This is the story of a nanobody, the single-domain binding fragment of a camelid antibody, set against a regulatory protein from Gammaproteobacteria; the sequence used may be just one domain of that protein. Nothing described here was ever made or tested in a laboratory: the structures and the binding effects alike are computed predictions.

The target: MENLKHIIDSLGAAKVADLCGLSVRAVYKWRTSNSLPRTEYTGETRYSEILSQALEGSVSAEEIRHFSKPIKSGSAIIA

The starting nanobody: DVQLVESGGGLVQPGGSLRLSCAASESISKYLLMAWYRQGPGEQRELVAVIFKNGDTIYADSVKGRFTISRDNAKNMVYLLMSNLRPEDTAVYYCNRGRDSPWGQGTQVTVSS

Predicted structure:
């Protein structure tokens, strides 16, 4: 499933990078991996909230975190 | 503000199929996205599927591979083709352009033997 990739493509990688205070290269890494960085799941960053706001709340921050989770890491599902 | 009318719901057996329709009162081609949501008994409304302006789609894990969102911009219609329905798909289904826009009445889908 390519949910995060499609969100990034819809908003535009440059816009996402600007909103998040990141390089475009960092956003392309999210797009390629279809996942957010682990800091998002530890609560250190709020990128999913920024993305949800850019989507006008159509997809919640929780939904974005859920389907962007890197689920291949040792079969563990990080809640 | 756009008015949205959902239709196509009904009672269906497990494993069955339905196609839901969403008629919009204005052109939907300008919107960033259109989406289907659903709300089961005692549940919060949850995202089911999204179709973006560029045609890309996203799906909730629970419906991936079974549901297909599509749209017809010329007719101002959004569709949800639901296949291999399960009892847990029982819900009122809503379309919207985002959670901030007014909701329609929805269309009831009941999956039961």

Residues are numbered sequentially along each chain, not by an antibody scheme. In the starting model, the binder's second CDR loop lay along the target's helices. Phe52 packed on the target's His6, Ile7, Ser10 and Leu55, while Ile58 packed on Asn3, Ile7 and Phe67. Asp56 rested on His6 with its negative charge close to that of the target's Asp9. The backbones of Thr57 and Tyr59 hydrogen-bonded to His6 and Asn3.

The other loops met the target's stretch from Glu56 to Glu63. Leu32 and Leu33 packed on Leu55, with Leu33 also touching Ser58. Arg99 formed a salt bridge with Glu63, and its side chain hydrogen-bonded to the backbone of Ser58. Framework residues added to the edge: Tyr37 at Ser58, Leu47 at Val59 and Glu63, Asp61 at His66, and Lys64 at Met1.

Each variant below was built on the template, meaning the best design so far. A variant predicted to bind better became the new template; otherwise the template stayed as it was.

The first variant combined Asp56Asn, Asp100Asn and Ser101Ala. Asp56 packed on His6 near the like-charged Asp9, Asp100 lay only loosely against Glu56, and Ser101 had no lasting contact. For the binder carrying these changes, the predicted association with the target was on par with the template, which stayed in place. Asn56 still packed on His6, and the binder's Asn54 gained packing and a hydrogen bond at Ser10, but Phe52 lost its contact with His6. Those shifts may roughly have cancelled out.

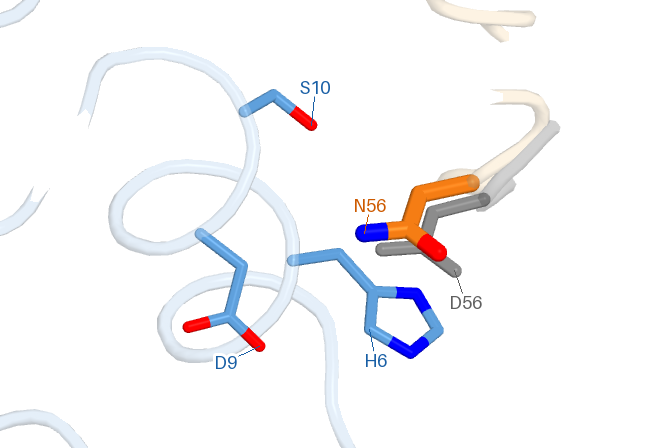
Close-up of Asp56Asn near the target's His6, Asp9 and Ser10, with the old side chain in gray, the new one in orange and the target's residues in blue. These views use one predicted model apiece and draw its polar contacts as dashes; only those that persist from model to model count as bonds in the text.

Next came Phe52Arg with Ile58Leu. Phe52 packed on His6, Ile7, Ser10 and Leu55, and Ile58 on Asn3, Ile7 and Phe67. The pair rendered the binder far less potent at binding the target, by prediction, and the template was kept. The model offered no dependable placement for either new side chain. A likely factor is that Arg52 brought a charge to a site where an aromatic ring had met Ile7 and Leu55.

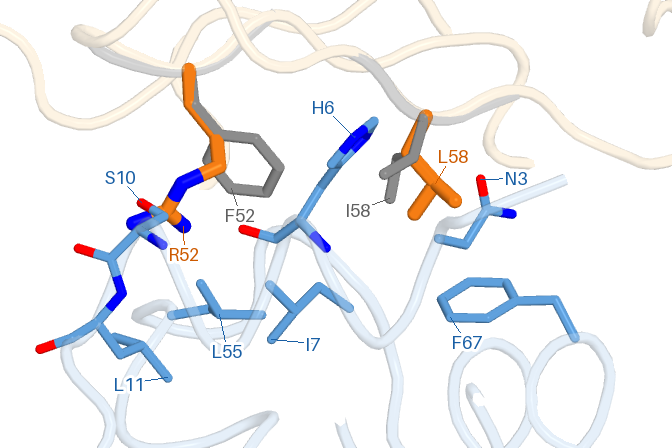
Close-up of Phe52Arg and Ile58Leu, laid onto the earlier design's pose, with target residues including His6, Ile7, Leu55 and Phe67.

The following variant carried Lys53Arg and Tyr59Trp. Lys53 had no steady contact with the target, and Tyr59 reached Asn3 through a backbone hydrogen bond. This variant of the binder gained affinity in the prediction, and both changes entered the template. Arg53 still touched nothing steadily, and Trp59 kept the same backbone bond, while the neighboring Ile58 now also packed on Val59. That added nonpolar contact may have helped, though the contacts explain the gain only in part.

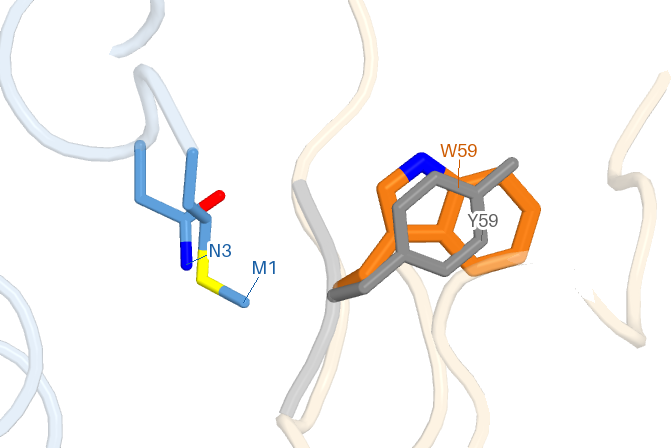
Close-up of Tyr59Trp beside the target's Met1 and Asn3.

Phe52His and Trp59Arg were tried together. In the template Phe52 packed on His6, Ile7 and Ser10, and Trp59 held Asn3 through its backbone. For the binder carrying both, association with the target was predicted to be strongly disfavored relative to the template, which stayed. Neither new residue could be placed with confidence. Histidine is more polar than phenylalanine, which may suit the contact with Ile7 poorly, but the share due to Arg59 is unknown.

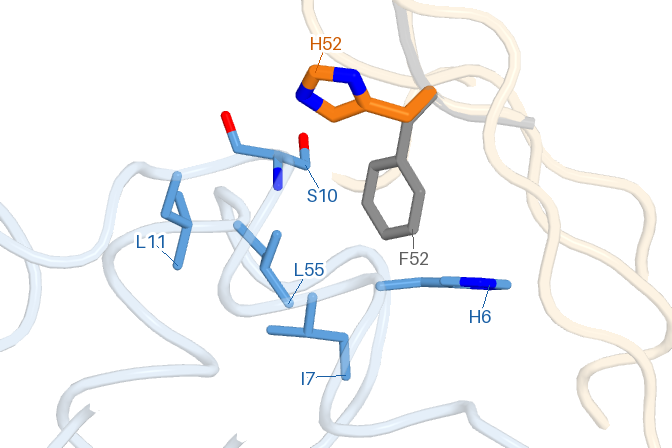
Close-up of Phe52His, laid onto the earlier design's pose, near the target's His6, Ile7, Ser10, Leu11 and Leu55.

Then Phe52Asp was paired with Asn54Arg. Phe52 had the same three partners, and Asn54 sat lightly against Asp9 and Ser10. The two changes rendered the binder much less potent at binding the target, according to the model, so the template held. No trustworthy new contacts emerged. Asp52 would put a small, negatively charged group where a large nonpolar ring had packed, a plausible source of the loss.

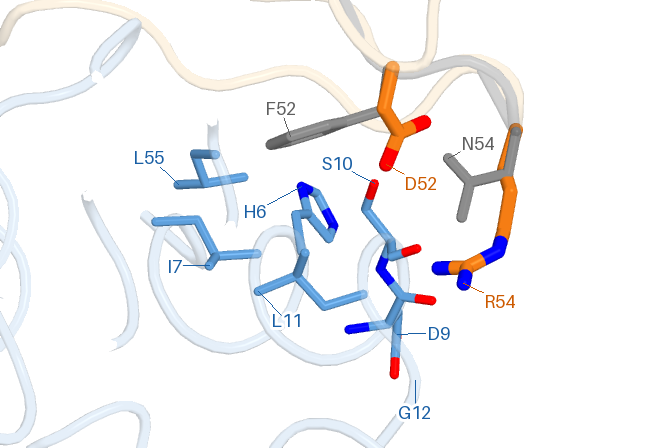
Close-up of Phe52Asp and Asn54Arg, laid onto the earlier design's pose, with target residues including His6, Ile7, Asp9 and Ser10.

Another variant joined Asp56Glu to Ile58Thr. Asp56 packed on His6 close to Asp9, and Ile58 on Asn3, Ile7, Val59 and Phe67. The variant lost a great deal of predicted affinity, and the template remained. The placement of both residues was too uncertain to read. Thr58 is smaller and more polar than isoleucine, so it probably filled this largely nonpolar site less well; Glu56, meanwhile, kept the negative charge near Asp9.

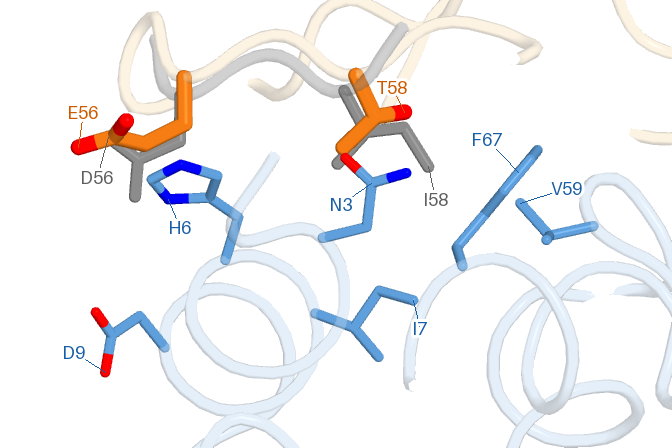
Close-up of Ile58Thr and Asp56Glu near target residues including His6, Ile7, Asp9, Val59 and Phe67.

Ile58Leu returned, this time with Trp59Tyr, which restored the starting residue at 59. Ile58 packed on Asn3, Ile7, Val59 and Phe67, and Trp59 made its backbone bond to Asn3. For the binder carrying these changes, the modelled association was heavily disfavored against the template, which was retained. Here the contacts could be read: Leu58 kept Asn3, Ile7 and Phe67 but lost Val59, Tyr59 kept the backbone bond, and Arg97 gained a salt bridge with Glu56. The lost nonpolar contact with Val59 may have mattered, but it seems a small cause for so large a drop.

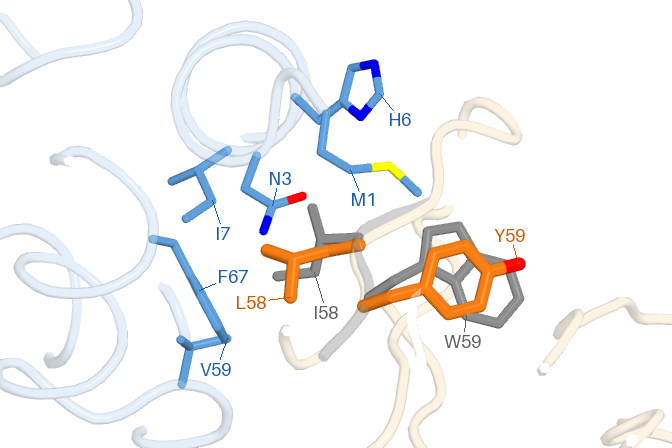
Close-up of Ile58Leu and Trp59Tyr with target residues including Asn3, Ile7, Val59 and Phe67.

Leu33Met and Phe52Gln followed. Leu33 packed on Leu55 and Ser58, and Phe52 on His6, Ile7 and Ser10. Together they rendered the binder far less potent in the prediction, leaving the template unchanged. The new contacts could not be resolved. Gln52 swapped an aromatic ring for a polar amide, which probably suited Ile7 less well.

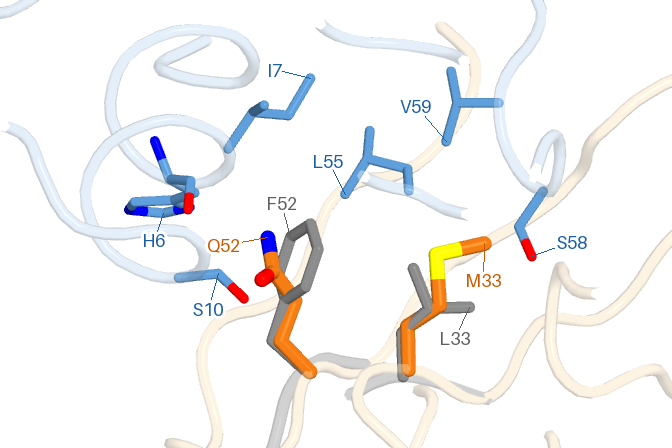
Close-up of Phe52Gln and Leu33Met, laid onto the earlier design's pose, near target residues including His6, Ile7, Leu55 and Ser58.

A triple variant brought Leu33Tyr, Ile58Ser and Gly98Gln. Leu33 packed on Leu55 and Ser58, Ile58 on its four partners Asn3, Ile7, Val59 and Phe67, and Gly98 only grazed Glu56 and Ser58. This variant lost affinity by a wide margin in the model, and the template stood. None of the three could be located reliably. Ser58, small and polar, would leave much of the nonpolar contact unfilled, though the other two changes may have contributed.

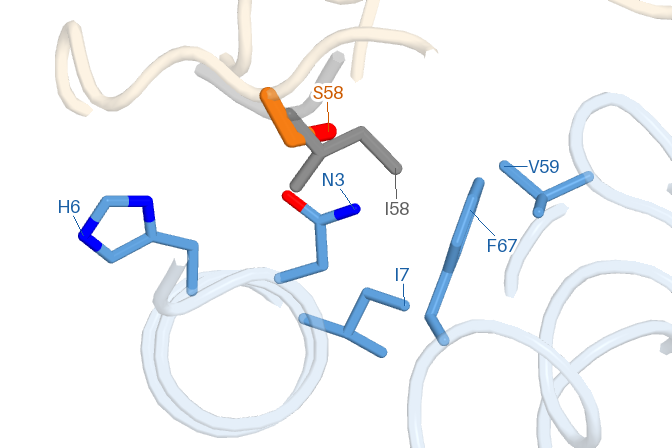
Close-up of Ile58Ser, laid onto the earlier design's pose, near the target's Asn3, His6, Ile7, Val59 and Phe67.

Phe52Trp and Trp59Phe exchanged one aromatic residue for another at two sites. Phe52 packed on His6, Ile7 and Ser10, and Trp59 bonded to Asn3 through its backbone. For the binder carrying this pair, association was predicted to be strongly disfavored relative to the template, which carried on. The predicted pose was too unsure to compare contacts. Tryptophan is bulkier than phenylalanine and may have been too large for site 52.

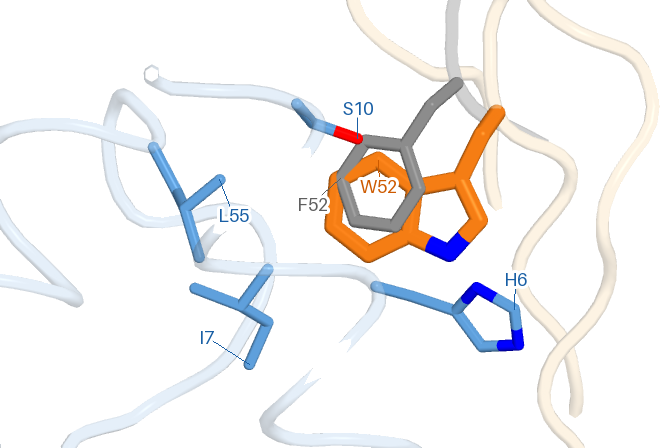
Close-up of Phe52Trp near the target's His6, Ile7, Ser10 and Leu55.

Leu33Pro, Phe52Met and Arg99Leu came as a set. Leu33 packed on Leu55 and Ser58, Phe52 on His6, Ile7 and Ser10, and Arg99 on Gly57. The set rendered the binder much less potent at binding the target, by computation, and the template was kept. No clear contacts replaced the old ones. Leu99 gave up a positive charge in a neighborhood that holds the target's Glu56 and Glu63, one possible cause among three changes.

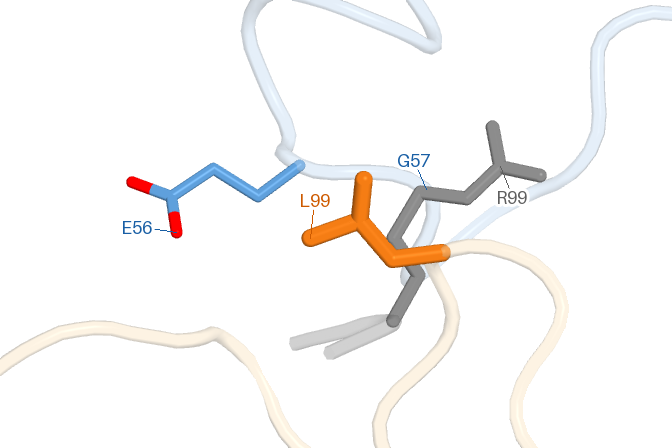
Close-up of Arg99Leu beside the target's Glu56 and Gly57.

The next set was Val50Gln, Phe52Ile and Arg99Glu. Val50 brushed Val59, Phe52 had its usual three partners, and Arg99 packed on Gly57. The variant lost a large amount of predicted affinity, and the template did not change. Its contacts were left unresolved. Glu99 reversed the charge close to Glu56 and Glu63, where repulsion would be expected.

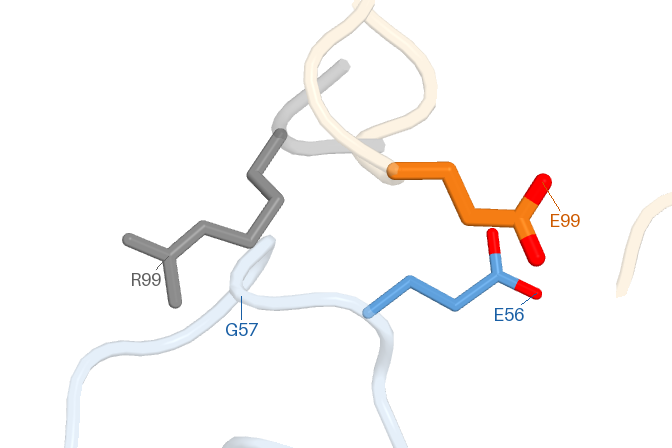
Close-up of Arg99Glu, laid onto the earlier design's pose, beside the target's Glu56 and Gly57.

Asp56Thr was then combined with Arg99Tyr. Asp56 packed on His6 near Asp9, and Arg99 packed on Gly57. For the binder carrying both, the predicted association was far weaker than the template's, so the template stayed. Yet many contacts survived. Thr56 still packed on His6, and Tyr99 packed on Gly57 and added a backbone-to-backbone hydrogen bond with Glu56. Tyr37 now packed on Ser58, while Phe52 lost His6. The contact list does not account for so large a drop, though the loss of arginine's positive charge may be part of it.

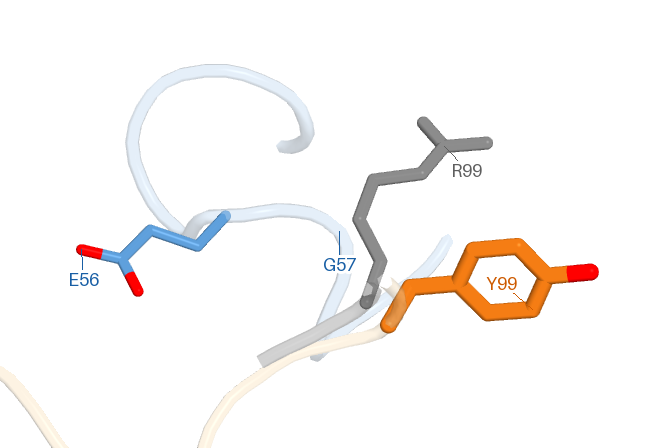
Close-up of Arg99Tyr beside the target's Glu56 and Gly57.

Tyrosine was placed at two sites at once with Phe52Tyr and Ile58Tyr. Phe52 packed on His6, Ile7 and Ser10, and Ile58 on Asn3, Ile7, Val59 and Phe67. The double change rendered the binder far less potent in the model, and the template held its place. Neither tyrosine settled into a believable position. Each added a polar hydroxyl where a nonpolar side chain had packed, which may have been unwelcome.

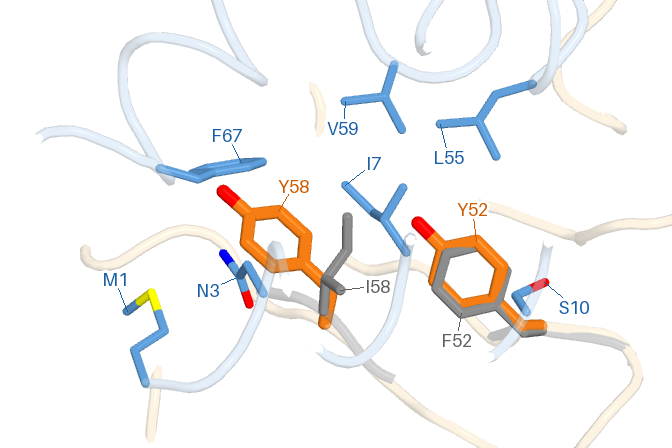
Close-up of Phe52Tyr and Ile58Tyr, laid onto the earlier design's pose, with target residues including Asn3, Ile7, Ser10, Val59 and Phe67.

Two prolines came next, Leu33Pro and Arg99Pro. Leu33 packed on Leu55 and Ser58, and Arg99 on Gly57. This variant lost affinity heavily in the prediction, and the template was unchanged. The model gave no firm view of the new contacts. Pro99, like the other replacements there, lacked arginine's full positive charge near the target's glutamates.

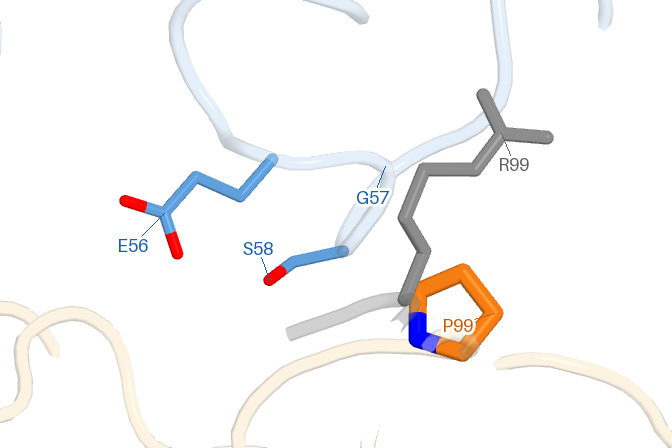
Close-up of Arg99Pro beside the target's Glu56, Gly57 and Ser58.

Leu33Lys, Trp59Leu and Arg99His were made together. Leu33 packed on Leu55 and Ser58, Trp59 bonded to Asn3 through its backbone, and Arg99 packed on Gly57. For the binder carrying all three, association was predicted to be greatly disfavored relative to the template, which remained. The new side chains had no dependable placement. Lys33 would set a charge against Leu55, a probable mismatch, but the three effects cannot be separated.

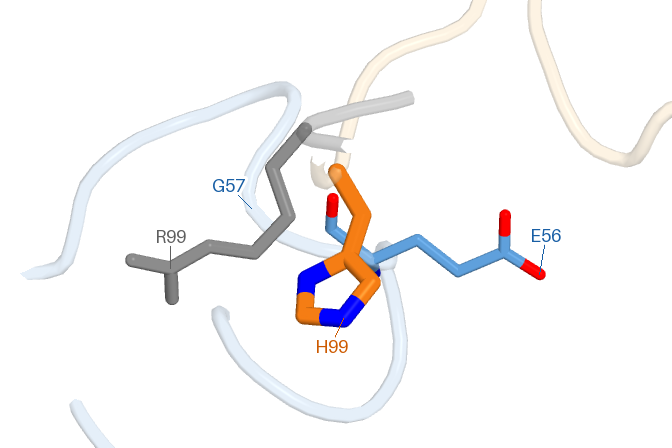
Close-up of Arg99His, laid onto the earlier design's pose, beside the target's Glu56 and Gly57.

Asp56Asn came back, now with Gly98His. Asp56 packed on His6 close to Asp9, and Gly98 only grazed Glu56 and Ser58. The pair rendered the binder more potent at binding the target, by prediction, and both changes joined the template. Asn56 kept His6, His98 packed on Glu56, and Asn54 gained a hydrogen bond to Ser10, while Phe52 lost His6. Removing the like charge beside Asp9 probably helped, but the same change had earlier been neutral in other company, so His98 may share the credit.

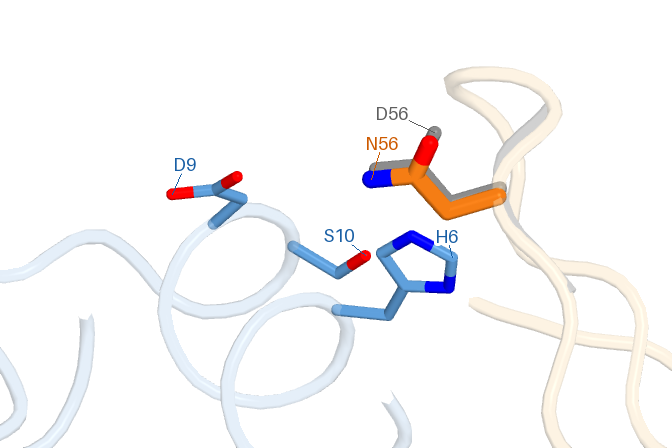
Close-up of Asp56Asn near the target's His6, Asp9 and Ser10.

The next variant carried Ser29Thr, Asn56Gln and Asp100Arg. Ser29 and Asp100 had no steady contacts, and Asn56 packed on His6. This variant gained affinity in the model, and all three changes were carried forward. Gln56 packed on His6 and Asp9 and hydrogen-bonded to Asp9, while the side chain of Arg100 hydrogen-bonded to the backbone of Glu56. Phe52 regained His6 but lost Leu55, and the contacts from Asn54 to Ser10 and from His98 to Glu56 disappeared. The new polar bonds probably outweighed those losses; Thr29 still touched nothing steadily.

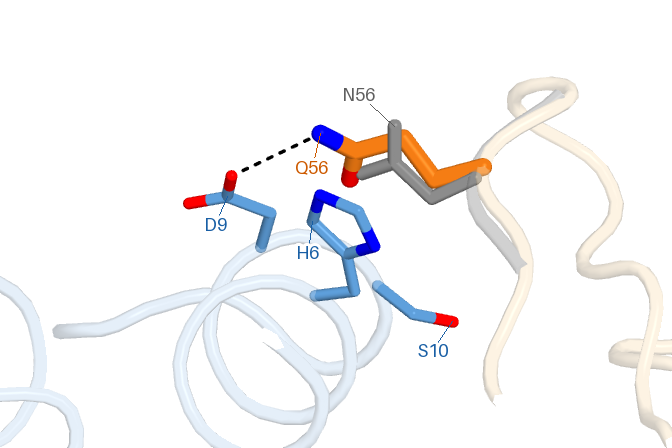
Close-up of Asn56Gln near the target's His6, Asp9 and Ser10.

The last variant combined Val50Asp, Phe52Tyr and Gln56Pro. Val50 brushed Val59, Phe52 packed on His6, Ile7 and Ser10, and Gln56 packed on His6 and Asp9 with a hydrogen bond to Asp9. For the binder carrying these changes, the predicted association was strongly disfavored relative to the template. No reliable contacts could be assigned. Pro56 has no side-chain group able to replace glutamine's hydrogen bond, a likely part of the loss.

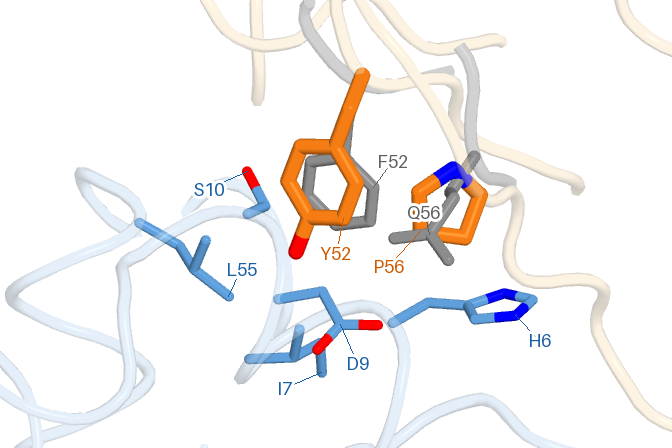
Close-up of Phe52Tyr and Gln56Pro, laid onto the earlier design's pose, near the target's His6, Ile7, Asp9, Ser10 and Leu55.

The best design overall was therefore the template that entered that last comparison. It differs from the start by Ser29Thr, Lys53Arg, Asp56Gln, Tyr59Trp, Gly98His and Asp100Arg, and its predicted binding is far stronger than the starting design's.

The final nanobody: DVQLVESGGGLVQPGGSLRLSCAASESITKYLLMAWYRQGPGEQRELVAVIFRNGQTIWADSVKGRFTISRDNAKNMVYLLMSNLRPEDTAVYYCNRHRRSPWGQGTQVTVSS

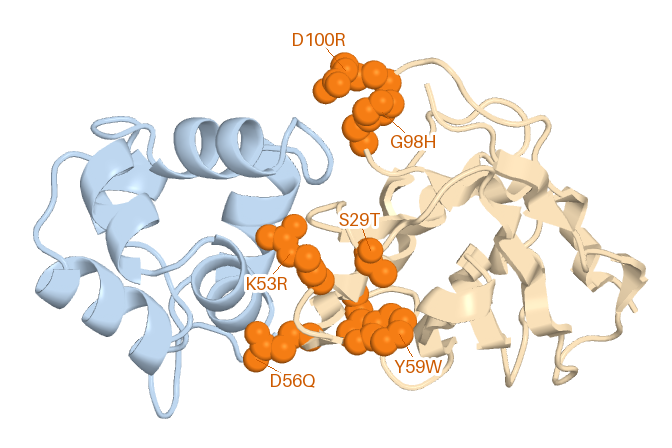
The whole final complex, with the target in pale blue, the binder in pale orange and the side chains that differ from the start as orange spheres.

What does this target want from a binder? The predictions favor a nonpolar core in the second CDR loop. Position 52 wants phenylalanine against His6, Ile7 and Ser10: charged, polar, aliphatic and other aromatic replacements all came out far worse, though always alongside another change. Position 58 wants isoleucine against Asn3, Ile7, Val59 and Phe67. Leucine, threonine, serine and tyrosine all appeared in much weaker variants, again never alone. Leucine at 33 is best left in place on similar evidence.

Beside Asp9, the predictions favor a neutral side chain that can hydrogen-bond. Glutamine at 56 did this in the final model, and asparagine was tolerated, whereas glutamate, threonine and proline appeared only in losing combinations. Tryptophan at 59 belongs to the best design, but its visible bond to Asn3 runs through the backbone, so the contacts do not show what its side chain adds.

Toward the target's Glu56 and Glu63, positive charge looks best. Arg99 pairs with Glu63 in the final model, and every variant that replaced it fared far worse, though always with other changes. Arg100 adds a bond to the backbone of Glu56. The things to avoid, as far as these predictions go, are negative charge near Asp9 or the glutamates, and polar or poorly fitting side chains at 52 and 58.